Side-chain replacements in a minibinder against a fibronectin type III domain protein

The starting design is a helical minibinder of 82 residues, modelled with its second and third helices lying against the strands and adjoining loops of its target, a fibronectin type III domain protein from Paenibacillus prosopidis. All structures and binding effects described here are computed predictions rather than measurements.

The target sequence is MRWLAIVDSGVGQRPGKEVVQLYVAPQNSSIIRPIRELKDFAKFHLKVGETNQVIFRLSSRAYAYFNITTKDFIVETGTYEIQIGRSSRYIVLTEKAEVIGKKY

The starting binder sequence is MSEKNKKRLAVFEKLKDKYFSSDQVDNLIKFAEQIDDDDEEALEDVLDVHRDNFKYNLSQVKGKPLSDEEIDKWLEEEIKKL

Modelled complex:
Amino acid sequence: MRWLAIVDSGVGQRPGKEVVQLYVAPQNSSIIRPIRELKDFAKFHLKVGETNQVIFRLSSRAYAYFNITTKDFIVETGTYEIQIGRSSRYIVLTEKAEVIGKKY
Amino acid sequence: MSEKNKKRLAVFEKLKDKYFSSDQVDNLIKFAEQIDDDDEEALEDVLDVHRDNFKYNLSQVKGKPLSDEEIDKWLEEEIKKL
Repeated sequence: MRWLAIVDSGVGQRPGKEVVQLYVAPQNSSIIRPIRELKDFAKFHLKVGETNQVIFRLSSRAYAYFNITTKDFIVETGTYEIQIGRSSRYIVLTEKAEVIGKKY
Repeated sequence: MSEKNKKRLAVFEKLKDKYFSSDQVDNLIKFAEQIDDDDEEALEDVLDVHRDNFKYNLSQVKGKPLSDEEIDKWLEEEIKKL
């Protein structure tokens, strides 16, 4: 599954490095899971007024939890939020993903 | 990278496949490898996210919710073993 983000430097900002982060947040898990997990990121340089498009590619494994007792990866069927931002506390884009569960 | 954050990263790497999936730790290591001193705040934020992830993973193993204080104490002990 592919996710597109557009990142800009903003008006009045100087050129610099940007680190864009992608988190997956399960919305209706049947188990205790992390609120969000970092699944991808991209670092790039932007000039003042520049924009860049970032494409994140996620496999179904990105939605899996790891049962540390049984050593199995499991994807629960459900709704997941894709959160893209500059930090876990500065999310600029959210999208919903409907995922079909499976075992790996 | 500060010594504090180096030790935090080392603990999570040690916990790979015990309390984290390989993917969780590999993503953290890749992130840490691509940042520099100007990005230290971003690394601290990602480390804090992984600390919260660890809390939930350990809670799953223990079968009960764990407090922030319990997790911080546990991680401090792991740092001492480095």

From the binder's second helix, Phe31 rests on a strand surface formed by target Val19, Gln21, Leu38 and Phe41. In the following loop, binder Asp36, Asp38 and Asp39 form salt bridges to a basic patch comprising target Lys17 and Lys43. The third helix sets Asn53 and Tyr56 against the target loop running from Ile32 to Arg36. Each mutant is compared with the parent sequence, meaning the best design at that point.

For the aspartate 45 to isoleucine mutant, predicted binding is essentially unchanged. In the third helix, Asp45 hydrogen bonds to target Ser88 and forms a salt bridge with target Arg89. Isoleucine instead lies against target Ser87 and Tyr90, while binder Ala42 and Val49 gain contacts nearby. The added packing may offset the lost polar bonds, and the parent keeps its aspartate.

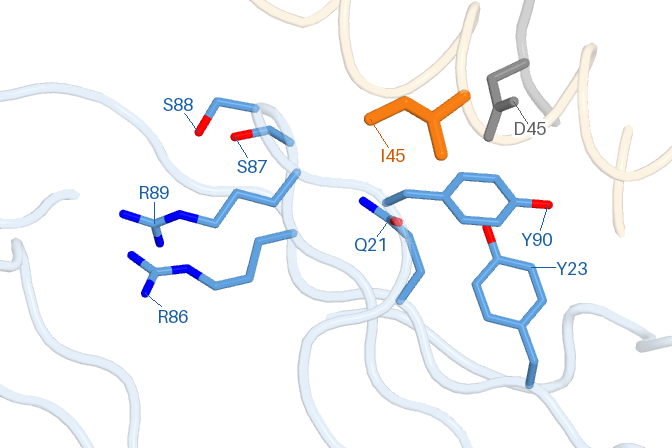
Aspartate 45 (gray) to isoleucine (orange), with target residues in blue, including Ser87, Ser88, Arg89 and Tyr90. In every panel, a dashed line is a polar contact in that particular model; the text goes by what most predictions agree on, which may be fewer bonds.

Introduced into the binder's acidic loop, aspartate 39 to glutamate is a predicted improvement for binding. The salt bridge to target Lys43 survives, and the side chain now also meets target Lys17. The extra methylene group plausibly lets the same charge reach further across the basic patch. Glu39 is carried forward.

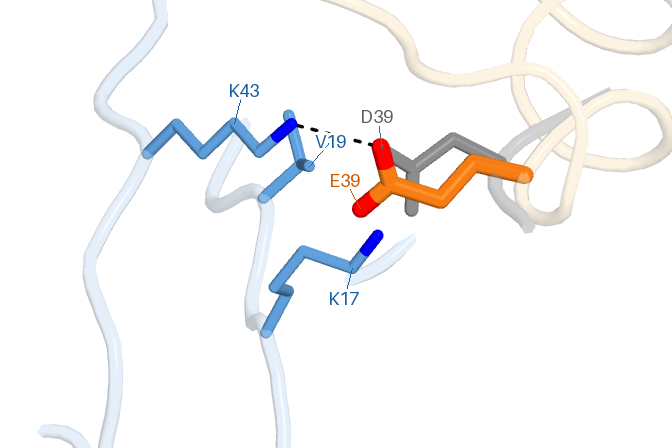
Aspartate 39 to glutamate, beside target Lys17, Val19 and Lys43.

If aspartate 23 is changed to glutamate, the binder is expected to bind about as strongly. Either acid at this second-helix position forms a salt bridge with target Arg61, so the additional length appears to offer nothing new. Asp23 remains.

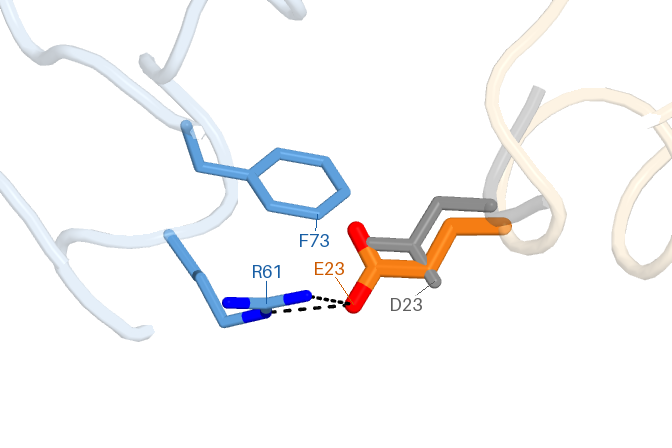
Aspartate 23 to glutamate, with target Arg61 and Phe73.

With the parent sequence as the baseline, glutamine 34 to asparagine keeps computed affinity about level. Both residues, in the second helix, touch target Phe41 and hydrogen bond to target Lys43. That bond comes from the binder's backbone, which probably explains why a shorter side chain is tolerated. The replacement is not retained.

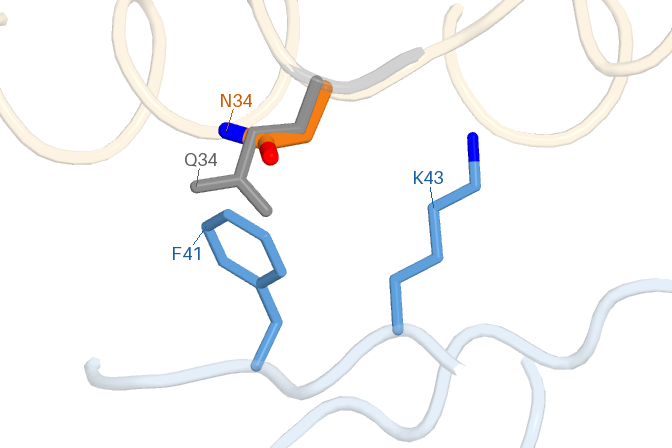
Glutamine 34 to asparagine, with target Phe41 and Lys43.

For the asparagine 53 to aspartate mutant, binding is predicted to deteriorate. This third-helix residue stays against target Pro34 but loses its hydrogen bond to the backbone of target Arg36, and binder Tyr56 loses contact with target Ile35. An amide can donate a hydrogen bond to a backbone carbonyl whereas a carboxylate cannot, a likely reason why these similarly shaped residues behave differently. Asn53 stays.

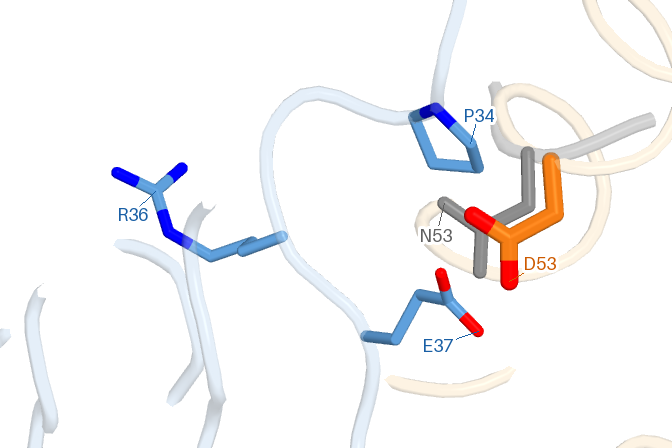
Asparagine 53 to aspartate, near target Pro34, Arg36 and Glu37.

Introduced into the second helix, phenylalanine 31 to tryptophan is a large setback for predicted binding. Phenylalanine fits against target Val19, Gln21, Leu38 and Phe41, but the mutant cannot be placed reliably on the target. The indole may be too bulky for this site, although there are no dependable contacts with which to check that inference. The parent keeps Phe31.

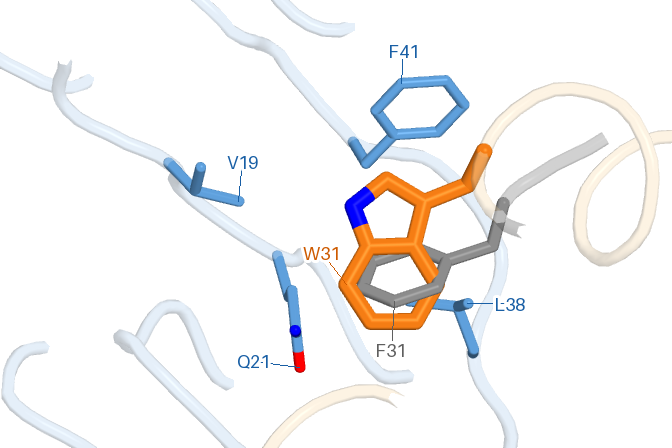
Phenylalanine 31 to tryptophan, with target Val19, Gln21, Leu38 and Phe41.

If glutamine 60 is changed to isoleucine, the binder is expected to bind less strongly. The glutamine, in the third helix, only grazes target Ile31 and Ile32, whereas isoleucine settles against target Ile32. This hydrophobic pairing looks favorable, so the contacts do not explain the decline. Gln60 is retained.

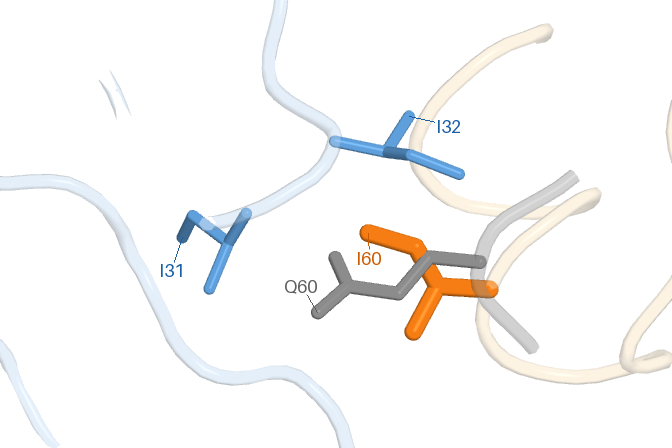
Glutamine 60 to isoleucine, beside target Ile31 and Ile32.

Relative to the parent sequence, phenylalanine 31 to glycine sharply lowers modelled affinity. Without the ring, only a marginal contact with target Phe41 remains at this position, and the binder shifts on the target. Binder Ser21 leaves target Phe66 and Phe73, and binder Asp23 exchanges its salt bridge with target Arg61 for a hydrogen bond to target Ser59. Binder Gln24 gains contacts with target Leu38 and Lys39, evidently without making up the loss. The ring seems to hold the wider interface in register, and glycine may also destabilize the helix. The mutant is discarded.

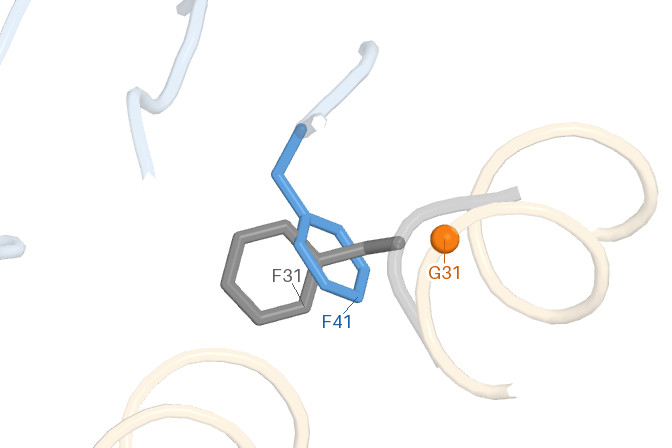
Phenylalanine 31 to glycine near target Phe41, with the parent binder superimposed on the new pose.

For the lysine 30 to asparagine mutant, binding is predicted to persist much as before. Either side chain reaches target Phe41 from the second helix, suggesting that the positive charge is dispensable. A new contact elsewhere, between binder Asn57 and target Ile68, brings no evident advantage, and Lys30 stays.

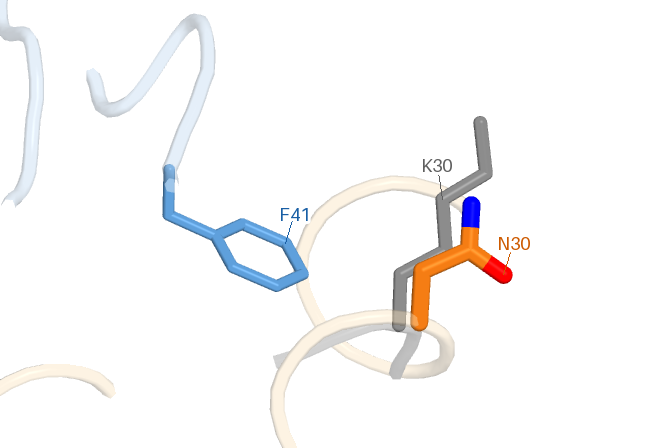
Lysine 30 to asparagine, next to target Phe41.

Introduced into the parent sequence, phenylalanine 31 to tyrosine is a severe setback for computed binding. The ring still meets target Val19 and Phe41 but no longer Gln21 or Leu38. Further away, binder Ser21, Asp23 and Glu39 lose their respective contacts with target Phe66, Arg61 and Lys17. Tyrosine adds only a hydroxyl, which may be hard to accommodate or solvate on this largely nonpolar patch. Together with tryptophan and glycine, it points to a site closely matched to phenylalanine, which is kept.

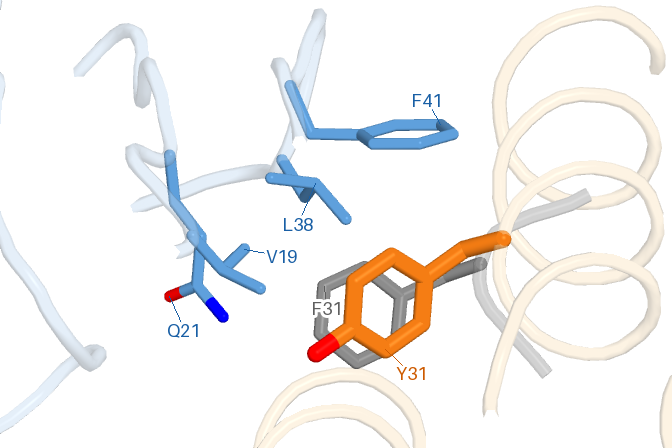
Phenylalanine 31 to tyrosine, with target Val19, Gln21, Leu38 and Phe41.

If lysine 18 is changed to isoleucine, the binder is predicted to bind about as strongly. The lysine, in a loop, brushes target Ile68, while isoleucine makes no lasting target contact. Nearby interactions rearrange: binder Phe20 meets target Phe66 as Ser21 leaves target Phe66 and Phe73, binder Asp23 switches its salt bridge from target Arg61 to Lys39, and binder Gln24 leans against target Glu37. These exchanges appear to balance, and the parent is unchanged.

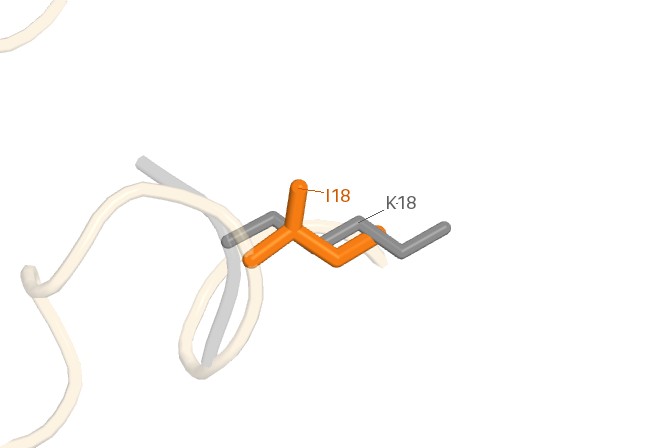
Lysine 18 to isoleucine, with no target residue near enough to be drawn.

With the parent sequence as the baseline, histidine 50 to tyrosine raises predicted affinity. Both rings extend from the third helix to target Leu38, and no new partner appears, so the contacts alone do not account for the gain. A larger aromatic face may simply cover the leucine better than the more polar imidazole does. Tyr50 joins Glu39 in the parent sequence.

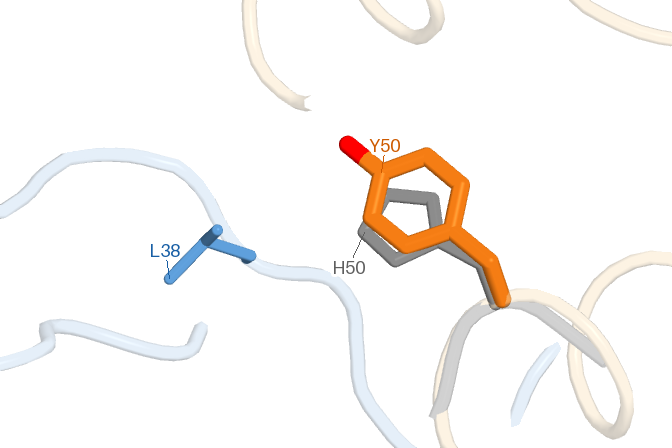
Histidine 50 to tyrosine, beside target Leu38.

For asparagine 53 to aspartate, now made in the Tyr50 background, predicted binding again deteriorates. Contact with target Pro34 persists and the hydrogen bond to the backbone of target Arg36 disappears. This time no other contact is lost, which strengthens the inference that the bond itself matters. The parent retains asparagine.

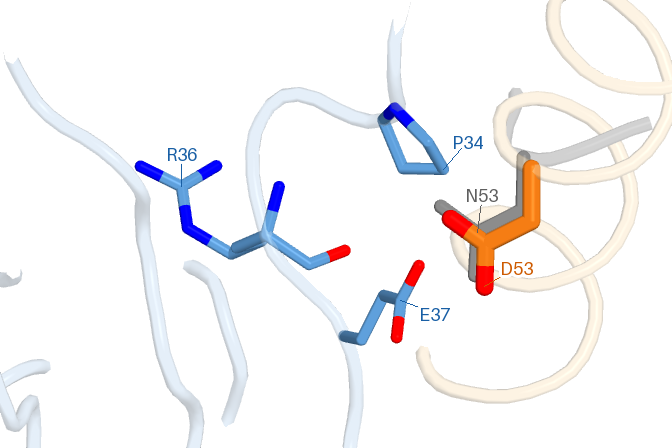
Asparagine 53 to aspartate, with target Pro34, Arg36 and Glu37.

Introduced into this binder, lysine 18 to arginine is a roughly neutral change for modelled binding. Both basic side chains only skim target Ile68 and Lys71. As with isoleucine, the result suggests a peripheral position, and Lys18 remains.

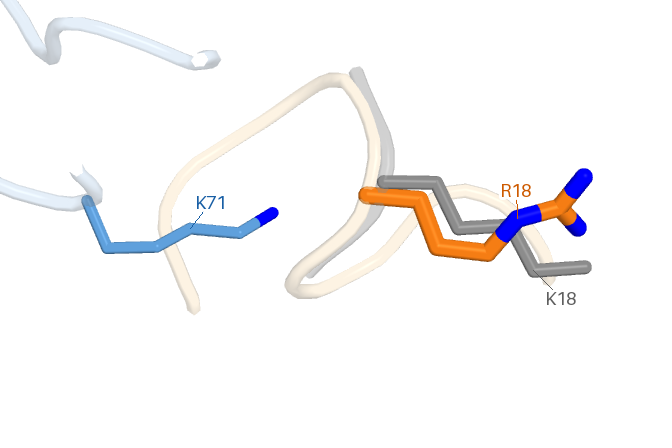
Lysine 18 to arginine, near target Lys71.

If asparagine 27 is changed to leucine, the binder is expected to bind more strongly. Asparagine, in the second helix, hydrogen bonds to the backbone of target Leu38, whereas leucine nestles against target Leu38, Lys39 and Phe41. Binder Gln24 gives up its hydrogen bond to target Glu37, takes over the bond to the Leu38 backbone and also bonds to target Lys39. Binder Phe31 loses its contact with target Leu38. The gain plausibly comes from burying nonpolar surface while a neighbor keeps the target backbone satisfied. Leu27 is carried forward.

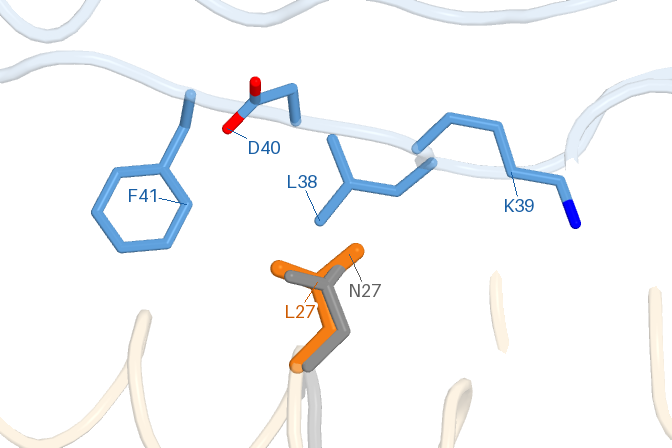
Asparagine 27 to leucine, with target Leu38, Lys39, Asp40 and Phe41.

Against this parent sequence, glutamine 34 to lysine keeps predicted affinity near baseline. The contact with target Phe41 and the bond from the binder's backbone to target Lys43 both persist, as they do with asparagine. Side-chain identity seems to matter little among these residues, and Gln34 is kept.

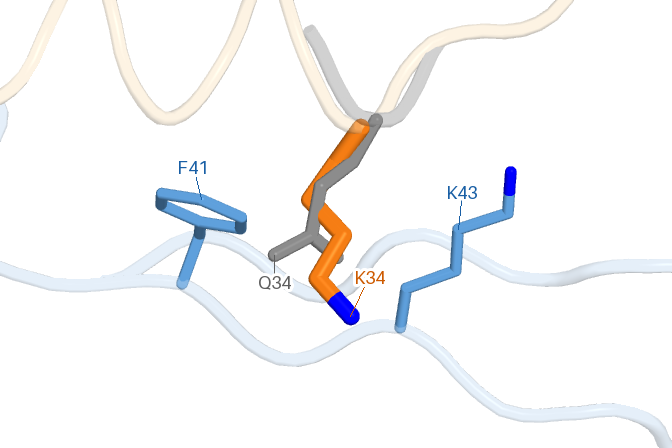
Glutamine 34 to lysine, beside target Phe41 and Lys43.

The best design overall combines aspartate 39 to glutamate, histidine 50 to tyrosine and asparagine 27 to leucine. Its predicted binding is far better than that of the starting design, and its interface is modelled with confidence.

The final binder sequence is MSEKNKKRLAVFEKLKDKYFSSDQVDLLIKFAEQIDDDEEEALEDVLDVYRDNFKYNLSQVKGKPLSDEEIDKWLEEEIKKL

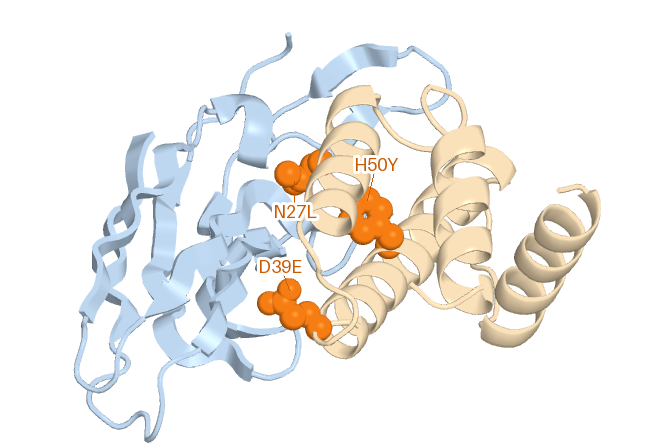
The whole final complex, with the target in pale blue, the binder in pale orange and the side chains that differ from the start as orange spheres.

The predictions favor a binder that covers the target's Val19, Leu38 and Phe41 with closely fitting, largely nonpolar side chains: phenylalanine at binder position 31, leucine at 27 and tyrosine at 50. Around this core, they favor asparagine at binder position 53 to bond with the backbone of target Arg36, and an acidic loop, with the longer glutamate at 39, facing target Lys17 and Lys43. Binder positions 18, 23, 30, 34 and 45 tolerate the replacements tried, without clear benefit. The predictions weigh against aspartate at 53, against isoleucine at 60 despite its hydrophobic neighbors on the target, and most heavily against enlarging, hydroxylating or removing the ring of binder Phe31.